Editing a nanobody against a salmonid CARD protein

A methionine, set on a helix among aspartates and a leucine, was the landmark of this site on a CARD domain-containing protein from Salmonidae. Nearby lay a loop rich in lysines and aromatic residues.

The target sequence: LPGCSRELTDFKKYKHFVDHHRTALIDRVSQVEPLLDRLLERGIIIQNAYSEVRANRTNQKKMRELFDGPLKACGPKGKDIFLDILMDLEPFLISDLKGE

The starting nanobody: QVQLQESGGGLVQAGGSLRLSCAASGITVSSYAAAWYRQTPGKQRERIAIITSSGKTYYVDSVKGRFTISRDDAKNTMYLQMNSLIPEDTAVYYCNLFDLYYVDGGDFWGRGTQVTVSS

Here is the predicted structure of the unmutated complex.
Amino acid sequence: LPGCSRELTDFKKYKHFVDHHRTALIDRVSQVEPLLDRLLERGIIIQNAYSEVRANRTNQKKMRELFDGPLKACGPKGKDIFLDILMDLEPFLISDLKGE
Amino acid sequence: QVQLQESGGGLVQAGGSLRLSCAASGITVSSYAAAWYRQTPGKQRERIAIITSSGKTYYVDSVKGRFTISRDDAKNTMYLQMNSLIPEDTAVYYCNLFDLYYVDGGDFWGRGTQVTVSS
């Protein structure tokens, strides 16, 4: 039956930092508005995604929507830029998580 | 086989300068984030400077404005320029290459070089 295929059986051994720490980033990133501004500026998210994410009331909901939408759609290079921006805005948080 | 080799340490008087080098083989420095750590006897190793693969730099307050981390991709080498040295900078300095973007993409260390700052 079709269910025993091994489509994408080649799971990546390496997980991108932002994917690995999704929960901690959703819970702990505080500078969400500046993050969104820079993501728009760098072309990682488009204007309508920016507006939709900003419409959420809390940082946690904004971050969750960011992860479930535009970050899910961007490739590894987009996630690199996302992390670069986080390093600029929240280097202490990123340093703490990297030590884990 | 990946190897990192620090050089440029030594004895220097307070107020002086040193430039530490970390030459890499078996690995491309520009693909990784790089850091310098230092350790004094009886204390935990502390990260004092980071340079990302994109070239952004970060420093702890105690060295900010005095130390500069840099890298020369053509020589596959990273550097720590240490100016206005004070006795509290006395430590073994280690270079470190690590993958900022992927959780198990590598974490490589040099053997360390001693810096001693005399008053």

Numbering is sequential along each chain, not by an antibody scheme. Every structure and effect described here came from a computed prediction, not a measurement.

At the start, the binder's CDR3 ran alongside target Tyr14 to Phe17 and laid Leu100 against target Leu83 and Met87. From CDR2, Tyr58 and Lys56 engaged target Asp88, while framework Arg47 hydrogen-bonded to target Ser95. Each variant was made from the baseline, the best design so far, and compared with it.

The Ser54Arg/Tyr101Arg/Tyr102Leu mutant was predicted to bind less avidly than the baseline, and could not be placed reliably. Ser54 in CDR2 had made no lasting contact. In CDR3, however, Tyr101 had rested against target Asp80, Leu83 and Asp84, hydrogen-bonding to the last, and Tyr102 had covered target Tyr14 to His16. Losing both rings probably outweighed any attraction between arginine and the aspartates.

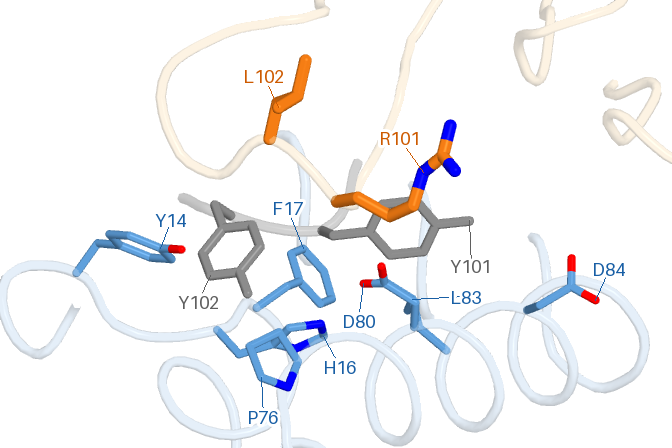
Tyr101Arg/Tyr102Leu near target Tyr14, His16, Asp80, Leu83 and Asp84, with old side chains gray, new ones orange and target residues blue. These views use one predicted model apiece and draw its polar contacts as dashes; the text goes by what most predictions agree on, which may be fewer bonds.

Modelling placed Ser54His/Phe98Ile below the baseline, again without a dependable pose. Binder Phe98 in CDR3 had leaned on target Lys98. A branched isoleucine may cover a lysine's long stem less well than a ring does, though the histidine could also have been responsible.

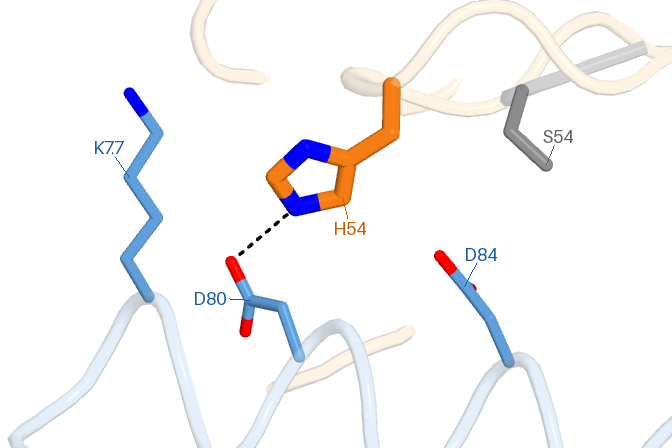
Ser54His with target Lys77, Asp80 and Asp84.

Under Asp99Arg/Tyr101Gly/Gly105Arg, all in CDR3, predicted affinity moved downward and the pose became uncertain. Asp99 had bonded through its backbone to target Lys98, and Gly105 had been free of steady contacts. Glycine stripped away the Tyr101 ring, while the arginines brought positive charge toward a lysine-rich surface. Either could have hurt.

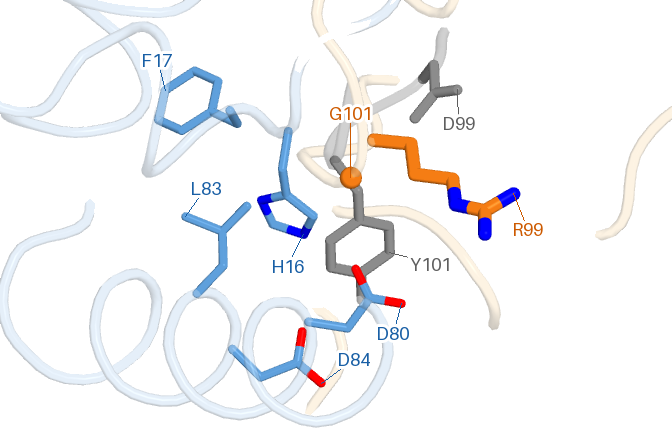
Tyr101Gly/Asp99Arg with target His16, Phe17, Asp80, Leu83 and Asp84.

With Ala34Gly/Phe98Tyr/Gly106Pro, binding was expected to be far better, and this became the baseline. CDR1 position 34 had no steady contact before or after, and binder Tyr98 kept the ring against target Lys98. Pro106 met target Phe11, where glycine had offered nothing, and binder Val103 gained contact with target Phe17. Proline stacks well against aromatic rings and may also have stiffened CDR3, but the edits were never separated.

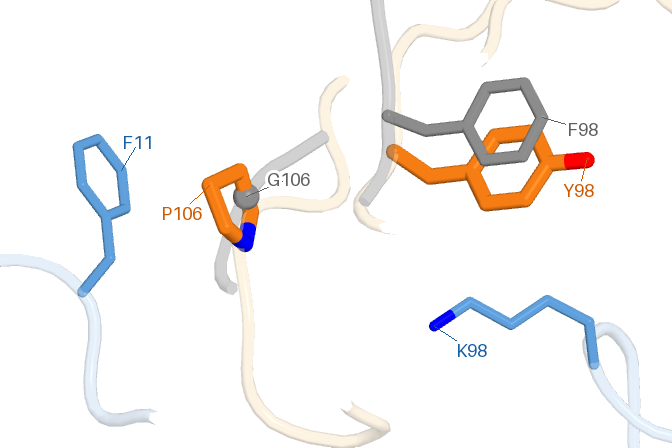
Phe98Tyr/Gly106Pro with target Phe11 and Lys98.

Leu100Ile/Asp107Asn, both in CDR3, amounted to a predicted downgrade. Ile100 kept target Leu83 and Met87 and added Ile94, while Asn107 only grazed target Lys98. Meanwhile CDR2 rearranged: binder Ile50 gained target Pro91 and Phe92 and binder Thr52 gained Met87, but Lys56 and Tyr58 lost their bonds to target Asp88, and Tyr58 left Met87. The new hydrophobic contacts apparently did not repay those losses.

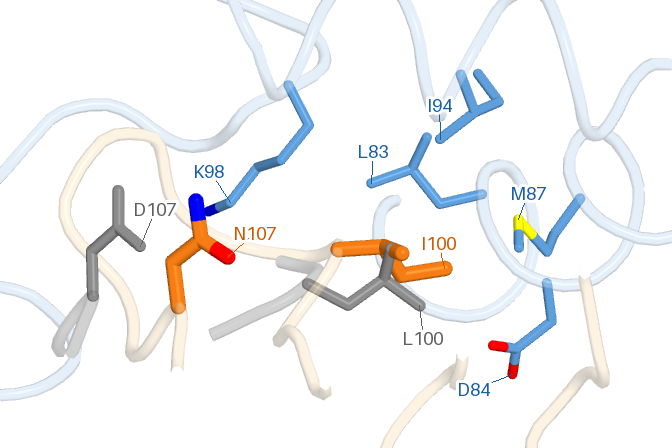
Leu100Ile/Asp107Asn with target Leu83, Met87, Ile94 and Lys98.

The Tyr58Glu/Asp99Glu/Phe108Tyr mutant was predicted to bind far less avidly, with no trustworthy placement. Tyr58 had lain over target Met87 and Pro91 and hydrogen-bonded to Asp88, so glutamate probably both removed a nonpolar surface and repelled the aspartate. The CDR3 edits were milder, lengthening Asp99, by now paired with target Lys13, and adding a hydroxyl to Phe108, which had brushed target Phe11.

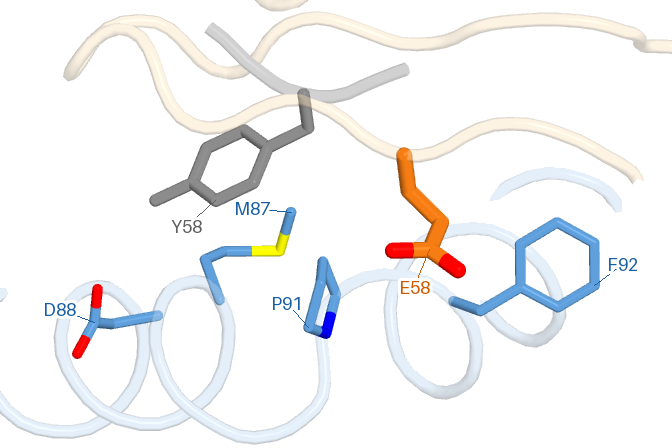
Tyr58Glu with target Met87, Asp88, Pro91 and Phe92.

The calculation put Tyr98Lys/Leu100Trp/Asp104Lys far below the baseline and settled on no pose. Binder lysines replaced the ring beside target Lys98 and the CDR3 aspartate that had bonded to the backbone of target Tyr14. Charge repulsion was a plausible cause, as was crowding by tryptophan where leucine had fitted against target Leu83 and Met87.

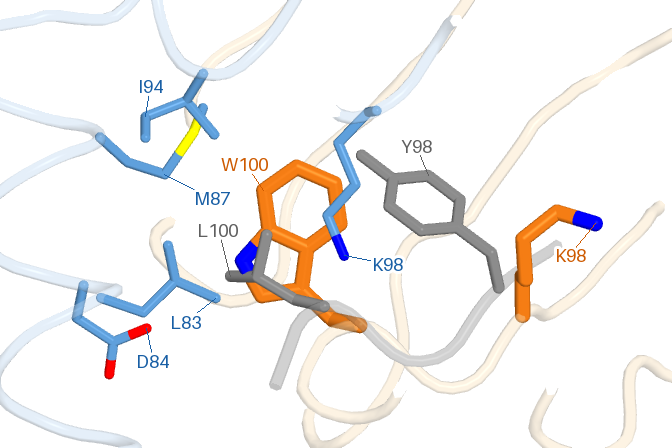
Leu100Trp/Tyr98Lys with target Leu83, Met87, Ile94 and Lys98.

Under Ile50Asn/Tyr59Trp in CDR2, computed affinity fell steeply, and the binder's position was unresolved. Ile50 had touched target Met87, for which a polar amide is a poor partner. Tyr59 had only skimmed target Phe92, although the larger tryptophan might have disturbed that edge.

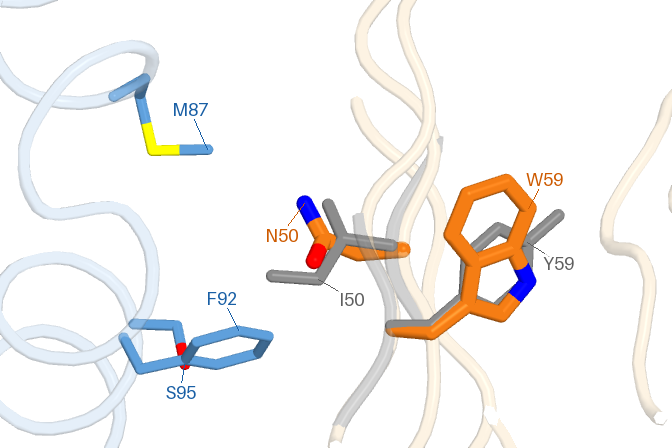
Ile50Asn/Tyr59Trp, laid onto the earlier design's pose, with target Met87, Phe92 and Ser95.

With Thr52Asn/Tyr59Trp/Tyr102Val, binding was likely to be much poorer, and no convincing complex emerged. Thr52 and Tyr59 had been marginal contacts, but Tyr102 had spread across target Lys13 to His16, a stretch valine is too small to cover. That loss seemed the natural explanation, though Tyr59Trp was shared with the previous variant and remained suspect.

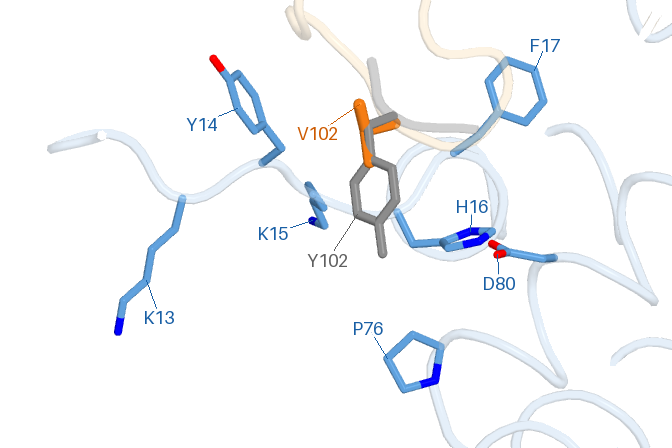
Tyr102Val with target Lys13, Tyr14, Lys15 and His16.

Tyr58Phe/Tyr102Phe/Val103Ser was a large predicted downgrade, also lacking a reliable pose. Both rings survived without their hydroxyls, including the one that had bonded to target Asp88. Val103 had sat against target Lys15, Phe17 and His20. Serine could in principle retain its backbone bond to Lys15, but would supply little of that nonpolar contact.

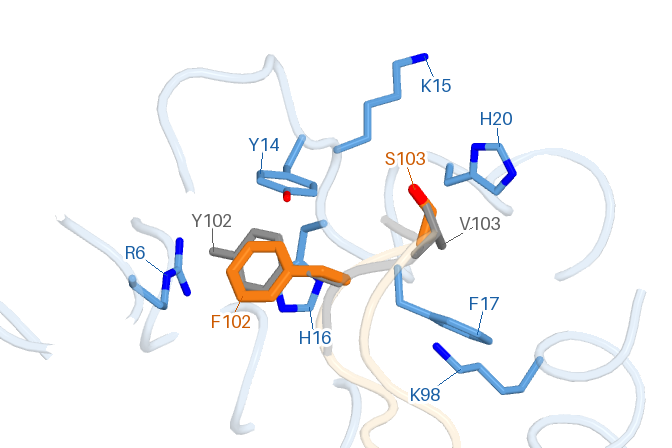
Tyr102Phe/Val103Ser with target Tyr14, Lys15, His16, Phe17 and His20.

The Tyr32Val/Val103Asp mutant was expected to bind less avidly. CDR1 position 32 made no steady contact in either form. Asp103 hydrogen-bonded to target His20 and His21 and paired with target Lys98, but gave up valine's contacts with Lys15 and Phe17, backbone bond included. Together with the serine variant, this suggested that a nonpolar residue suited the position better, even when a polar one found partners.

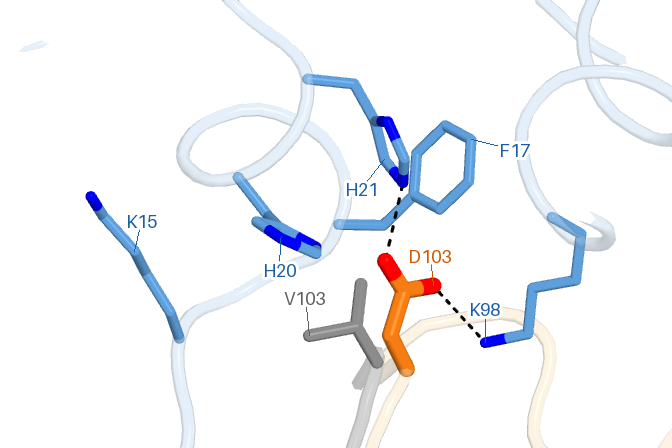
Val103Asp with target Lys15, Phe17, His20, His21 and Lys98.

Modelling ranked Ile50Val/Leu100Ile far beneath the baseline and could not position it with confidence. Both binder residues had touched target Met87. One edit shortened a side chain and the other moved a branch closer to the backbone, so the fit around the methionine may depend on shape as well as hydrophobicity.

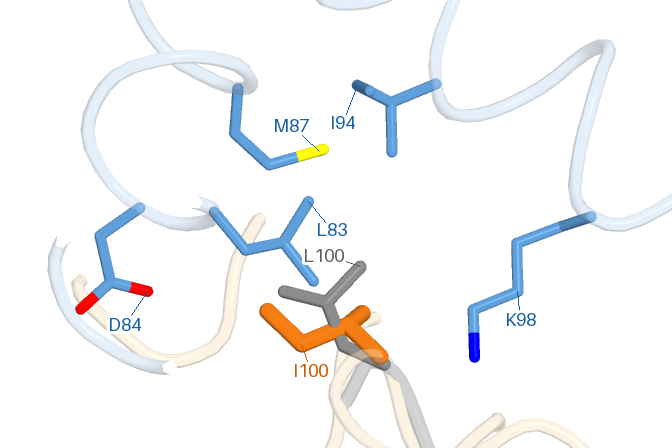
Leu100Ile with target Leu83, Asp84, Met87 and Ile94.

Under Ser31Thr/Ser54Lys, predicted affinity moved upward, and the baseline took on both edits. Thr31 in CDR1, like the serine before it, had no steady target contact. Lys54 reached from a previously unengaged position to form a salt bridge with target Asp84, the likelier source of the gain. Arginine here had accompanied the loss of Tyr101 and Tyr102, which could have masked a similar benefit.

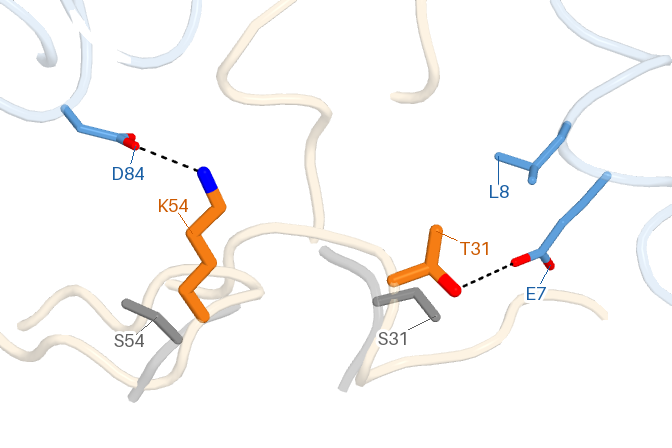
Ser54Lys/Ser31Thr with target Glu7, Leu8 and Asp84.

With Thr52Ser/Tyr58Phe/Asp107Asn, binding was predicted to be poorer. Ser52 lost a faint contact with target Met87, and Asn107 lost the salt bridge that Asp107 now made with target Lys98. Phe58 could not hydrogen-bond to target Asp88 and traded Met87 for Phe92. Binder Lys56 came near target Arg38, a like charge, and Val103 left target Lys15 and Phe17, suggesting that the whole interface had shifted.

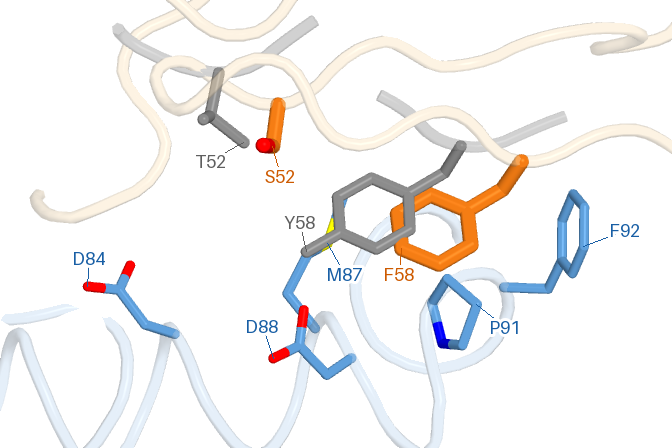
Tyr58Phe/Thr52Ser with target Met87, Asp88, Pro91 and Phe92.

Tyr58Phe/Leu100Ile came out as a severe downgrade in predicted binding. Ile100 again added target Ile94, while Phe58 left Met87 and Asp88 to lie on Pro91 and Phe92. Binder Arg47 and Ile50 also gained Phe92, but Lys56 lost its salt bridge to target Asp88 and Arg47 its bond to the Ser95 backbone. The binder seemed to have slid toward Phe92 at the expense of its polar anchors.

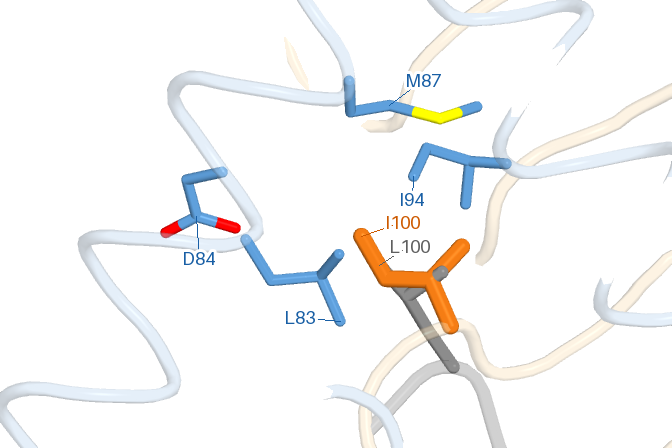
Leu100Ile with target Leu83, Asp84, Met87 and Ile94.

The Thr52Ser/Tyr58Phe mutant was expected to bind far less avidly. Ser52 still grazed target Met87, but Phe58 again exchanged Met87 and the Asp88 hydrogen bond for Phe92, and binder Val103 lost target Phe17. The missing hydroxyl was the likelier cause. The contacts did not explain why this pair fared worse than it had with Asp107Asn added.

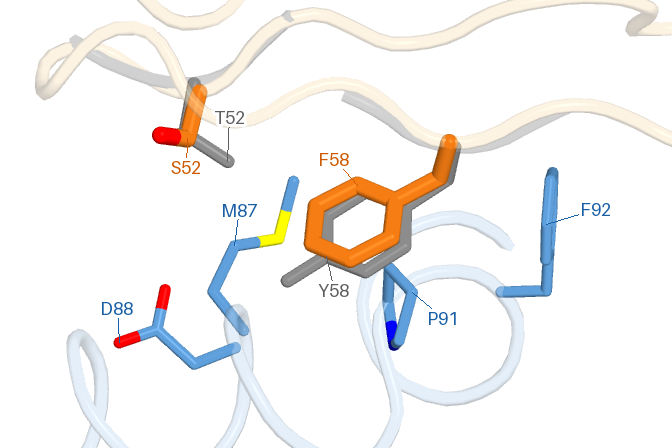
Tyr58Phe/Thr52Ser, with the old binder laid onto the new pose, near target Met87, Asp88, Pro91 and Phe92.

The prediction placed Thr52Ser/Leu100Ile below the baseline. Ser52 settled against target Met87 and Ile100 once more reached Ile94. Although Tyr58 was unedited, it left Met87, while binder Arg47 and Ile50 gained target Phe92 and Val103 lost target Phe17. This recurring drift suggested that isoleucine at position 100 altered how the binder sat, though that edit was never tested alone.

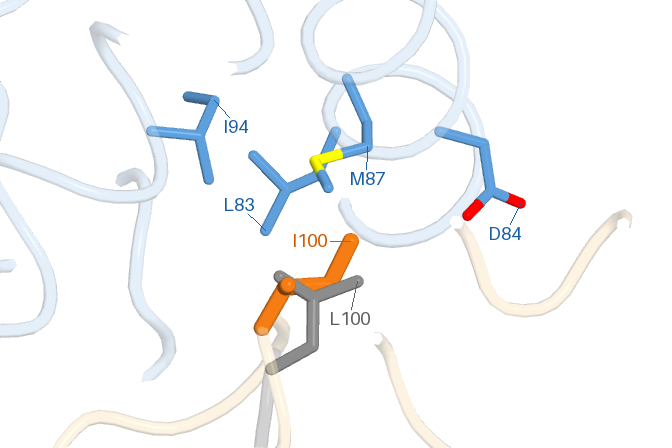
Leu100Ile beside target Leu83, Asp84, Met87 and Ile94.

The best design overall carried Ser31Thr/Ala34Gly/Ser54Lys/Phe98Tyr/Gly106Pro. It was predicted to bind far better than the start, with moderate confidence in the modelled interface.

Its sequence: QVQLQESGGGLVQAGGSLRLSCAASGITVSTYAGAWYRQTPGKQRERIAIITSKGKTYYVDSVKGRFTISRDDAKNTMYLQMNSLIPEDTAVYYCNLYDLYYVDGPDFWGRGTQVTVSS

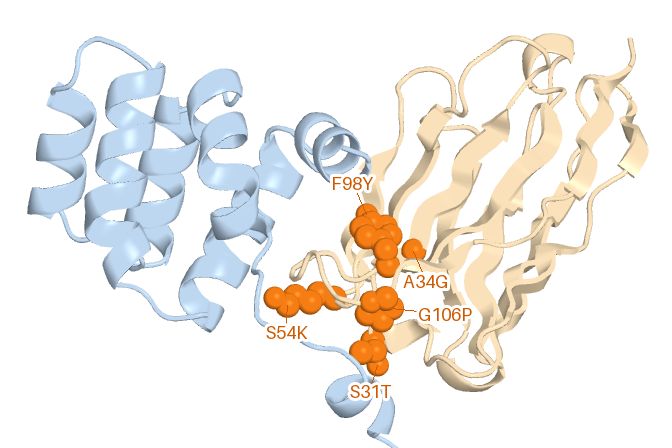
The final complex, target pale blue and binder pale orange, with side chains that differ from the start as orange spheres.

Taken together, the predictions favored a closely fitted nonpolar cover for target Met87, made of binder Ile50, Tyr58 and Leu100, with polar anchors beside it. Target Asp84 was met by Lys54 and the Tyr101 hydroxyl, Asp88 by Lys56 and the Tyr58 hydroxyl, and Ser95 by Arg47. On the basic side, they favored CDR3 aspartates, with Asp99 and Asp107 facing target Lys13 and Lys98 and Asp104 bonding to the Tyr14 backbone. They also favored aromatic rings at binder positions 98 and 102, valine at 103 against target Phe17, and proline at 106 against target Phe11.

The changes to avoid, inferred from edits that always came in combination, were added positive charge in CDR3, removal of its rings, a polar residue at 103, and the seemingly conservative Tyr58Phe and Leu100Ile. Extra hydrophobic contact toward target Phe92 and Ile94 was not favored when it displaced the existing anchors.